Biochemist: The target is a PH domain-containing protein from Nocardioides, possibly just one domain of it: MAVLRTVLGALLGGRADAARSDLAEAIGGEQVLLGPASASYRGSTGEHPRVKGNGTLALTPTRLLCRMVIGRPVDVDLASVTGVSTARTFAGSFVGGQTHLVVHTTTGDLAWFVPDLDQWHAAVQAAVASR

The starting design is an 82-residue minibinder: MTLLEQAKAQGILVKDLKFDDDTGILTFTVFTTVQGKEYSEPVSVDYNKAMDQPGPGPMAKAIIKAGEKAAEKVYAAVEADQ

Backbone model:
Amino acid sequence: MAVLRTVLGALLGGRADAARSDLAEAIGGEQVLLGPASASYRGSTGEHPRVKGNGTLALTPTRLLCRMVIGRPVDVDLASVTGVSTARTFAGSFVGGQTHLVVHTTTGDLAWFVPDLDQWHAAVQAAVASR
Amino acid sequence: MTLLEQAKAQGILVKDLKFDDDTGILTFTVFTTVQGKEYSEPVSVDYNKAMDQPGPGPMAKAIIKAGEKAAEKVYAAVEADQ
């Protein structure tokens, strides 16, 4: 009987549900331009949280928001974004077969693995241009 | 029933989940209590290292694998007392 696997799975599933709920609450009444979607946060080079994590990611007209299963919240004000790019390596980290979405800000870079890189890249670029 | 049989019937539980936001180290304790005695094993998982592994759900895989390894130690400690 894999009772421990079930207990740990339920714990992680509950935290994933909480992350999605926290994201919905953080969005509030804002329009959602893309997401919410599962995403892998790859850290930051600046003041945003540096530890990687699984989470859920959403784009609004004002922010790019991420809430982690375990870890601190990430809110990127689109007004701070200076560029959006892609890269195979981020902050010395690489996972084969995956390309980072990289968001450049006045206080450093952040990165994610996202489900549809071209879609997220275009959406964030457009939202930054339209803010 | 042996102590080990009682422990397996009861199963392994988890407590003391803590995450260090600076280091990315997740810690927790797996444990069982048999005839009033607690048998426990600490677990730690490095999130940054786990998240660099390929494939789906690398964090969950690392947590479950580390937890199951620790559970084996808990059962061994119970067995040693019988």
């Amino acid at each position: 009987m894999a009772v421990l696997r079930t207990v740990l799975g339920a714990l992680l599933g509950g935290r994933a549900d909480a992350a999605r709920s926290d994201l919905a609450e953080a969005i509030g009444g804002e329009q959602v331009l893309l997401g919410p979607a599962s995403a892998s946060y790859r850290g930051s080079t600046g003041e945003h949280p540096r530890v990687k994590g699984n989470g859920t990611l959403a784009l609004t007209p004002t922010r790019l928001l991420c809430r982690m299963v375990i870890g601190r919240p990430v809110d990127v004000d689109l007004a701070s974004v200076t560029g959006v790019s892609t890269a195979r390596t981020f902050a010395g980290s690489f996972v084969g077969g995956q390309t980072h979405l990289v968001v450049h800000t006045t206080t450093g870079d952040l990165a994610w693995f996202v489900p549809d890189l071209d879609q997220w890249h275009a959406a964030v670029q457009a939202a930054v241009a339209s803010r | 029933m042996t102590l080990l049989e009682q422990a397996k019937a009861q199963g392994i539980l988890v407590k003391d989940l803590k995450f260090d936001d600076d280091t990315g180290i997740l810690t927790f304790t797996v444990f069982t209590t048999v005839q009033g005695k607690e048998y426990s094993e600490p677990v730690s998982v490095d999130y940054n290292k786990a998240m660099d592994q390929p494939g789906p759900g690398p964090m969950a895989k690392a947590i479950i694998k580390a937890g199951e390894k620790a559970a084996e130690k808990v059962y061994a400690a119970v067995e040693a007392d019988q």

How does it sit?

Structural biologist: The binder's Ile12, Val14, Phe28, Ile63 and Ile64 cover a helical target face bearing Leu4, Leu8 and Leu12. Its Phe19, Leu26 and Tyr47 meet the target's loop at Ile70, while Asn48, Met51 and Asp52 engage the target around Arg42 and Lys52. Every structure here, and every gain, loss or lack of effect, is a computational estimate rather than a measurement.

Biochemist: With that design as the reference, what does M59Y+E68P do?

Structural biologist: It is predicted to diminish binding. Tyr59 reaches the target's Leu12, but Pro68 gives up glutamate's salt bridge to the target's Arg5 and touches Met1 instead. Proline may also distort the binder's third helix.

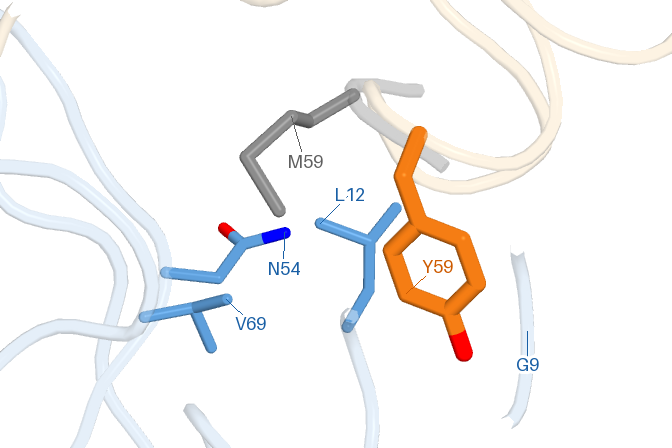
M59Y near the target's Gly9, Leu12, Asn54 and Val69, with the old side chain gray, the new one orange and target residues blue. Only one of the repeated predictions is pictured each time, with dashes for its possible hydrogen bonds; a bond that most other predictions lack is treated as absent in the text.

Biochemist: And L17E+G67Y?

Structural biologist: That pair is predicted to be deleterious. The pose shifts: loop residue 17 moves from the target's Arg15 to Ala10, and Tyr67 meets its Val3, where glycine grazed Leu4 and Leu8. Either the new charge or the added bulk could disturb this greasy face.

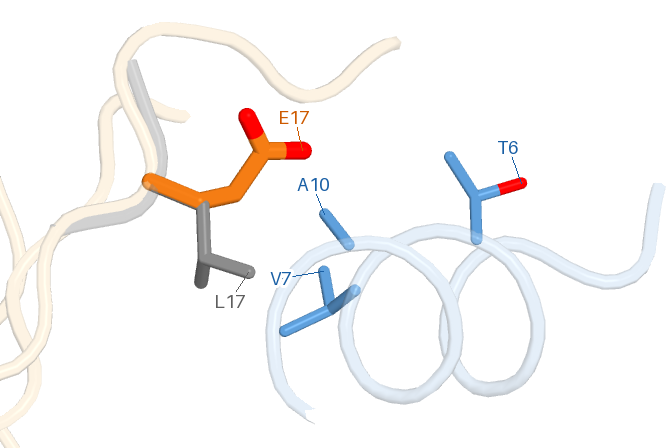
L17E, with the old binder overlaid on the new pose, near the target's Thr6, Val7 and Ala10.

Biochemist: What about G24Y?

Structural biologist: It is predicted to diminish binding sharply. Gly24, in the binder's third strand, brushes the target's Val51; with tyrosine, no reliable pose emerges. The ring may not fit, or the fold may need glycine's flexibility.

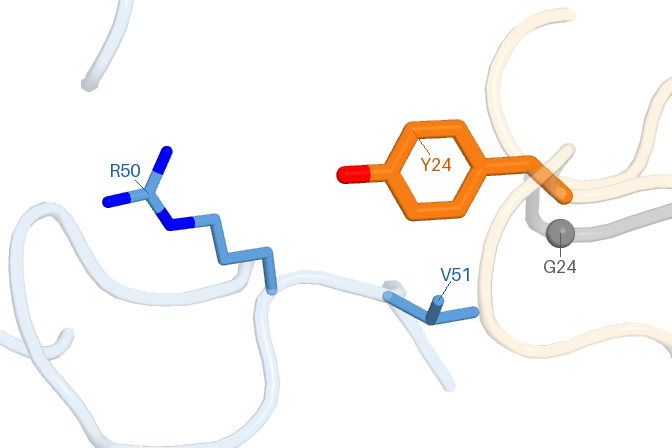
G24Y beside the target's Arg50 and Val51.

Biochemist: How does D21E+V30M fare?

Structural biologist: It is predicted to be neutral. The longer Glu21 forms a salt bridge with the target's Arg72, and Met30 rests more fully on its Leu4. But the binder's Ile12 and Val14 lose the target's Leu4 and Leu8, perhaps cancelling those gains.

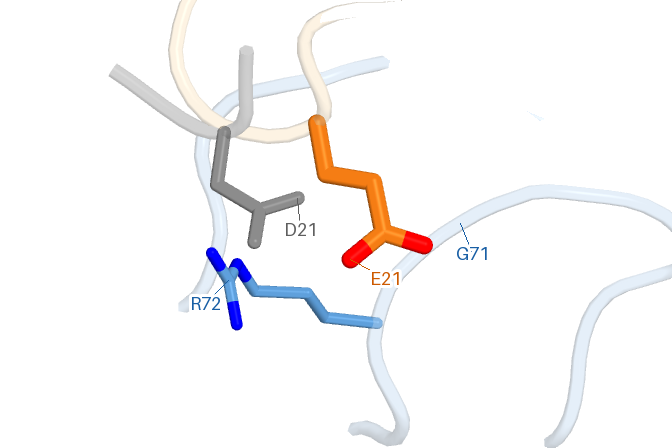
D21E with the target's Gly71 and Arg72.

Biochemist: What happens with L17W+I64F?

Structural biologist: Together they are predicted to boost binding greatly. Leu17 lay against the target's Arg15 alone, whereas Trp17 also spans Leu11 and Ile70, linking helix and loop. Phe64 keeps the target's Arg5 and Leu8 and adds Gly9. Broad rings plausibly bury more nonpolar surface, though this trial cannot divide the credit. This becomes the reference.

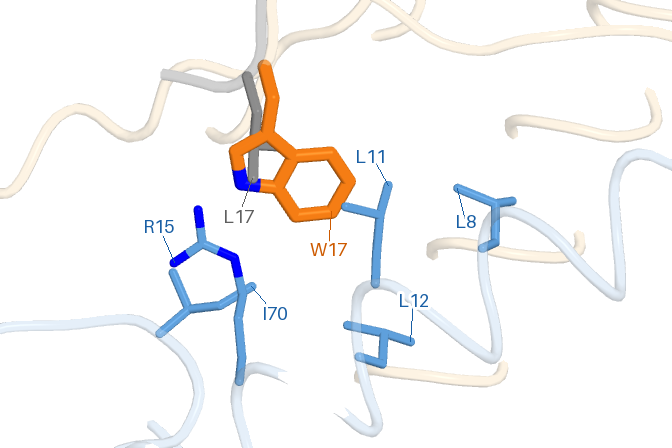
L17W among the target's Leu8, Leu11, Leu12, Arg15 and Ile70.

Biochemist: And I12M+V74I?

Structural biologist: Binding is predicted to stay about the same. Methionine covers the target's Leu4 as isoleucine did, and position 74 makes no lasting target contact with either side chain.

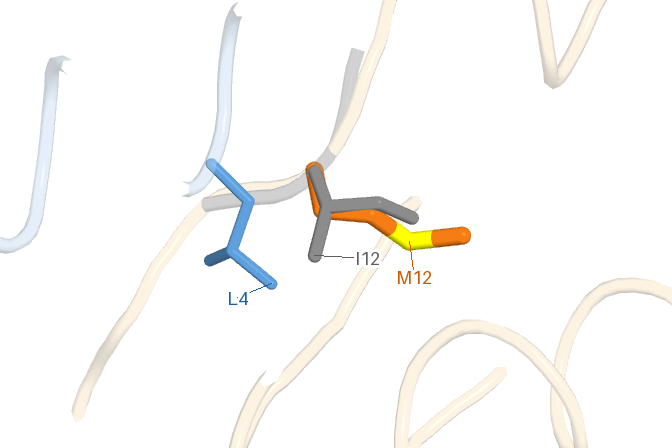
I12M next to the target's Leu4.

Biochemist: What does T23S+E68R do?

Structural biologist: The prediction is diminished binding. Position 23 only skims the target's Val51 either way. Arg68 touches the target's Met1 but replaces the salt bridge to Arg5 with neighbouring positive charges, the likelier cause.

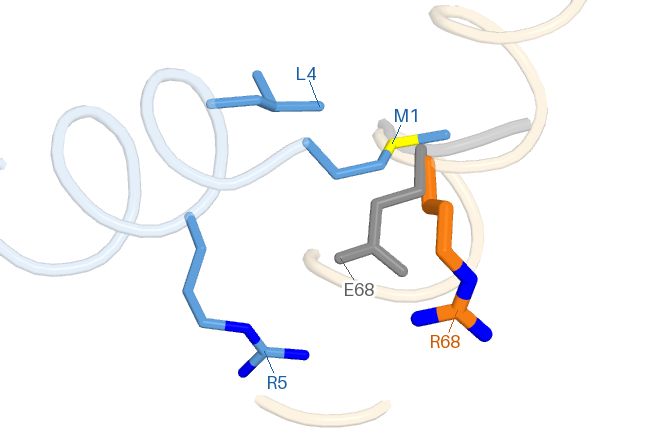
E68R near the target's Met1, Leu4 and Arg5.

Biochemist: How about F19L+F64L?

Structural biologist: These edits are predicted to be strongly deleterious. Leu19 keeps the target's Ile70 but loses Gly71, and Leu64 keeps its Arg5 but loses Leu8 and Gly9. Leucine seems to lack the rings' reach at one or both sites.

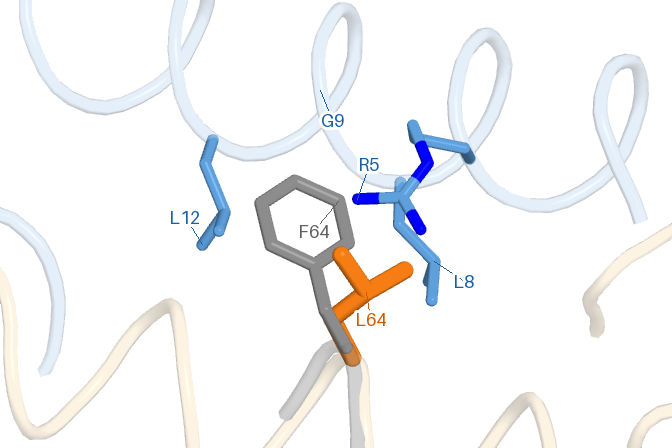
F64L with the target's Arg5, Leu8, Gly9 and Leu12.

Biochemist: And Q10R+D21L?

Structural biologist: They are predicted to diminish binding considerably. Position 10 has no stable target contact before or after. Leu21 touches the target's Gly71 and Arg72 but cannot complement the arginine's charge. Meanwhile the binder's Trp17 and Phe19 lose the target's Arg15 and Gly71, so the effect appears to spread.

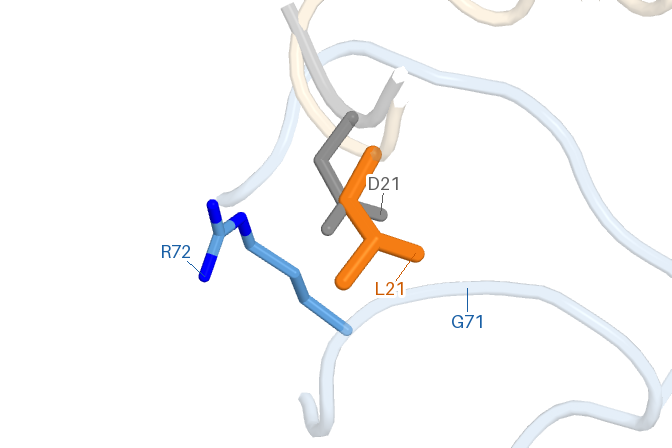
D21L beside the target's Gly71 and Arg72.

Biochemist: What does W17I do?

Structural biologist: It is predicted to be highly deleterious. Isoleucine scarcely reaches the target's Leu11 and abandons Arg15 and Ile70, while nearby binder residues lose contacts too. This lone edit suggests that hydrophobicity is not enough here; tryptophan's breadth matters.

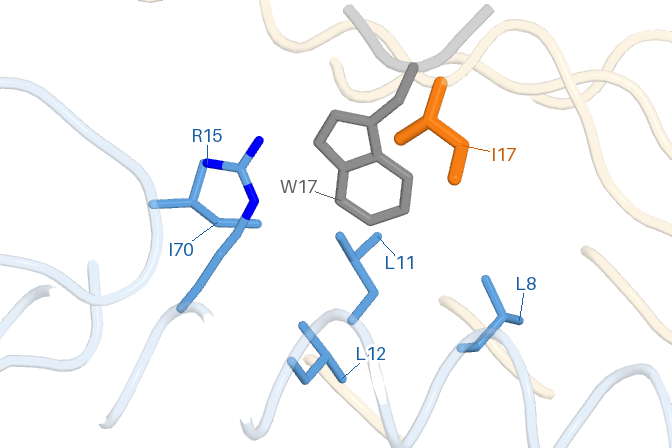
W17I among the target's Leu8, Leu11, Leu12, Arg15 and Ile70.

Biochemist: What about V30N+N48Y?

Structural biologist: The pair is predicted to diminish binding markedly. Polar Asn30 largely withdraws from the target's Leu4. Tyr48 lies against the target's Val51 and Lys52 but lacks asparagine's hydrogen bond to the Lys52 backbone. Either loss could matter.

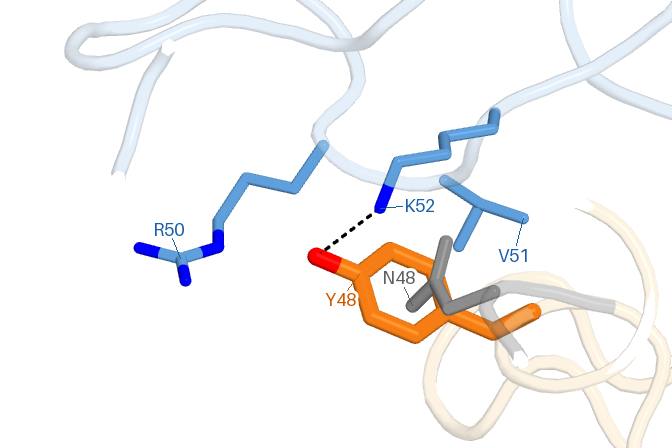
N48Y near the target's Arg50, Val51 and Lys52.

Biochemist: How does F19Y+M59E turn out?

Structural biologist: It is predicted to be beneficial. Tyr19 retains the target's Ile70 and Gly71, adds Val51 and hydrogen-bonds to the Lys52 backbone, presumably through its hydroxyl. Glu59 exchanges methionine's contact with the target's Val69 for a hydrogen bond to Asn54. Both edits enter the reference.

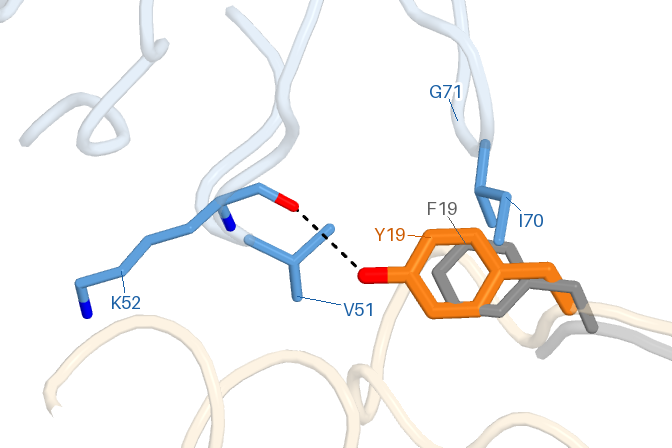
F19Y with the target's Val51, Lys52, Ile70 and Gly71.

Biochemist: And N48D?

Structural biologist: Its predicted effect is neutral. Aspartate preserves the hydrogen bond to the target's Lys52 backbone and adds a salt bridge to that lysine. The cost of stripping water from the charges may offset the attraction.

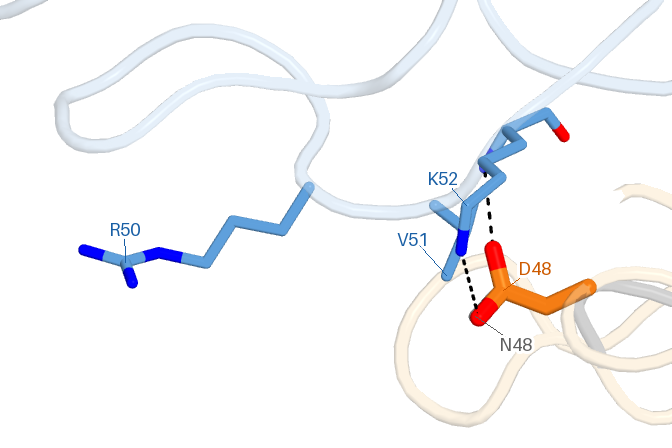
N48D beside the target's Arg50, Val51 and Lys52.

Biochemist: What happens with E59A?

Structural biologist: It is predicted to leave binding essentially unchanged. Alanine loses the hydrogen bond to the target's Asn54, so that bond looks dispensable. The earlier gain probably came from Tyr19, although removing methionine could have helped. Glu59 stays.

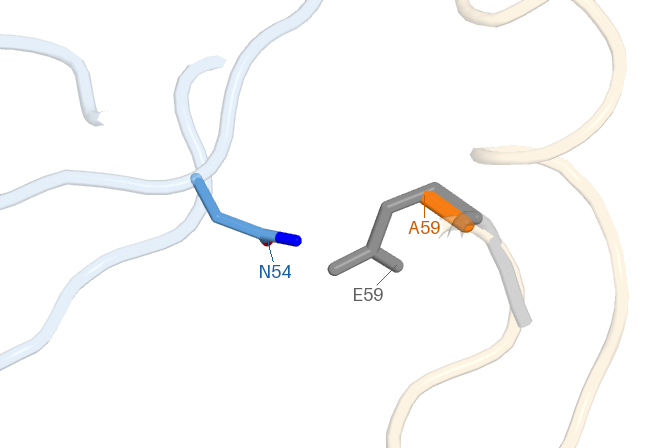
E59A next to the target's Asn54.

Biochemist: How about G67K+E72P?

Structural biologist: A large drop in binding is predicted. Lys67 loses glycine's light touch on the target's Leu4, Pro72 loses its Met1, and the binder's Ile12 and Val14 slip off the target helix. A long charged side chain or a helix-breaking proline could each be responsible.

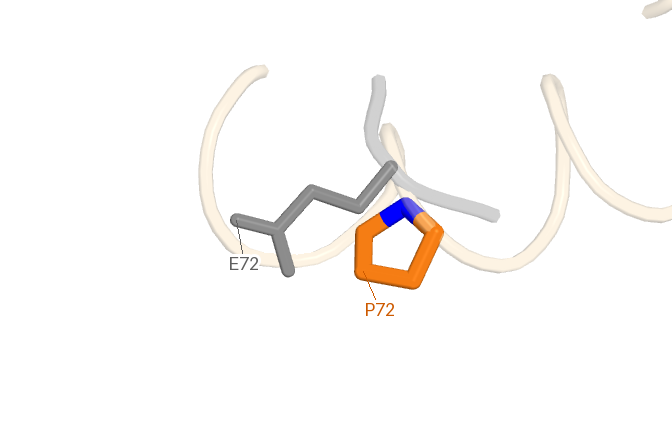
E72P, with the old binder overlaid on the new pose and no target residue close enough to draw.

Biochemist: And G67A?

Structural biologist: It is predicted to boost binding. Alanine only grazes the target's Leu4 and Leu8, and the binder's Phe28 loses Leu8, so the contacts explain little. Alanine may steady the helix without the bulk of tyrosine or lysine. This edit is kept.

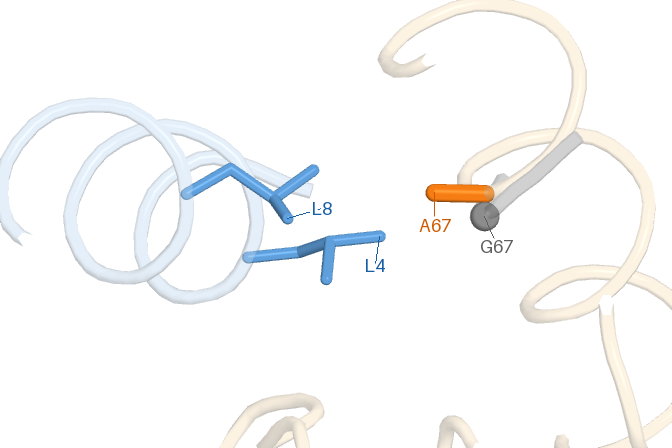
G67A near the target's Leu4 and Leu8.

Biochemist: Which design comes out best overall?

Structural biologist: The one carrying L17W+F19Y+M59E+I64F+G67A, with a confidently modelled interface and predicted binding far above the start: MTLLEQAKAQGILVKDWKYDDDTGILTFTVFTTVQGKEYSEPVSVDYNKAMDQPGPGPEAKAIFKAAEKAAEKVYAAVEADQ

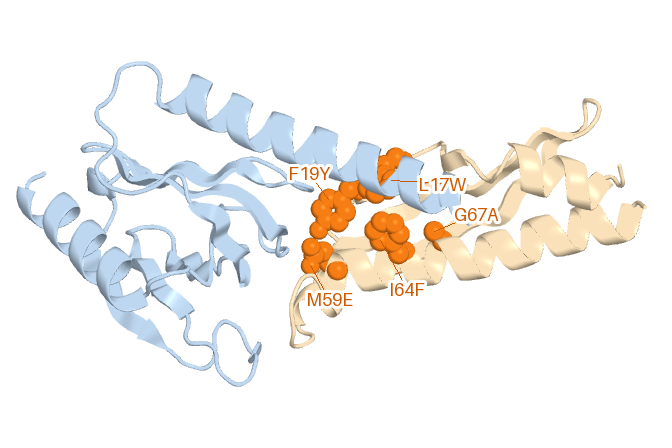
The final complex, with the target pale blue, the binder pale orange and side chains that differ from the start as orange spheres.

Biochemist: So what does this target want from a binder?

Structural biologist: The predictions favor broad nonpolar cover of its helix and the Ile70 loop. On the binder, that means tryptophan at 17 bridging the two, phenylalanine at 64 over the target's Arg5 and Leu8, and hydrophobic support at 12, 14, 30 and 63. Tyrosine is favored at 19, against the target's Val51, Ile70 and Gly71, though its hydrogen bond is not seen in the final model.

They also favor acidic binder residues at 21, 52 and 68, facing the target's Arg72, Arg42 with Lys52, and Arg5 respectively, plus asparagine or aspartate at 48 for the target's Lys52 backbone. Extra salt bridges need not help, and position 59 tolerates alanine. Small residues suit the rest: glycine at 24 and alanine at 67.

The predictions argue against bulk at 24 and isoleucine in place of Trp17. Less certainly, since these came in paired edits, they disfavor leucine at 19, 21 or 64, large side chains at 48 or 67, positive charge facing the target's Arg5, and proline in the binder's third helix.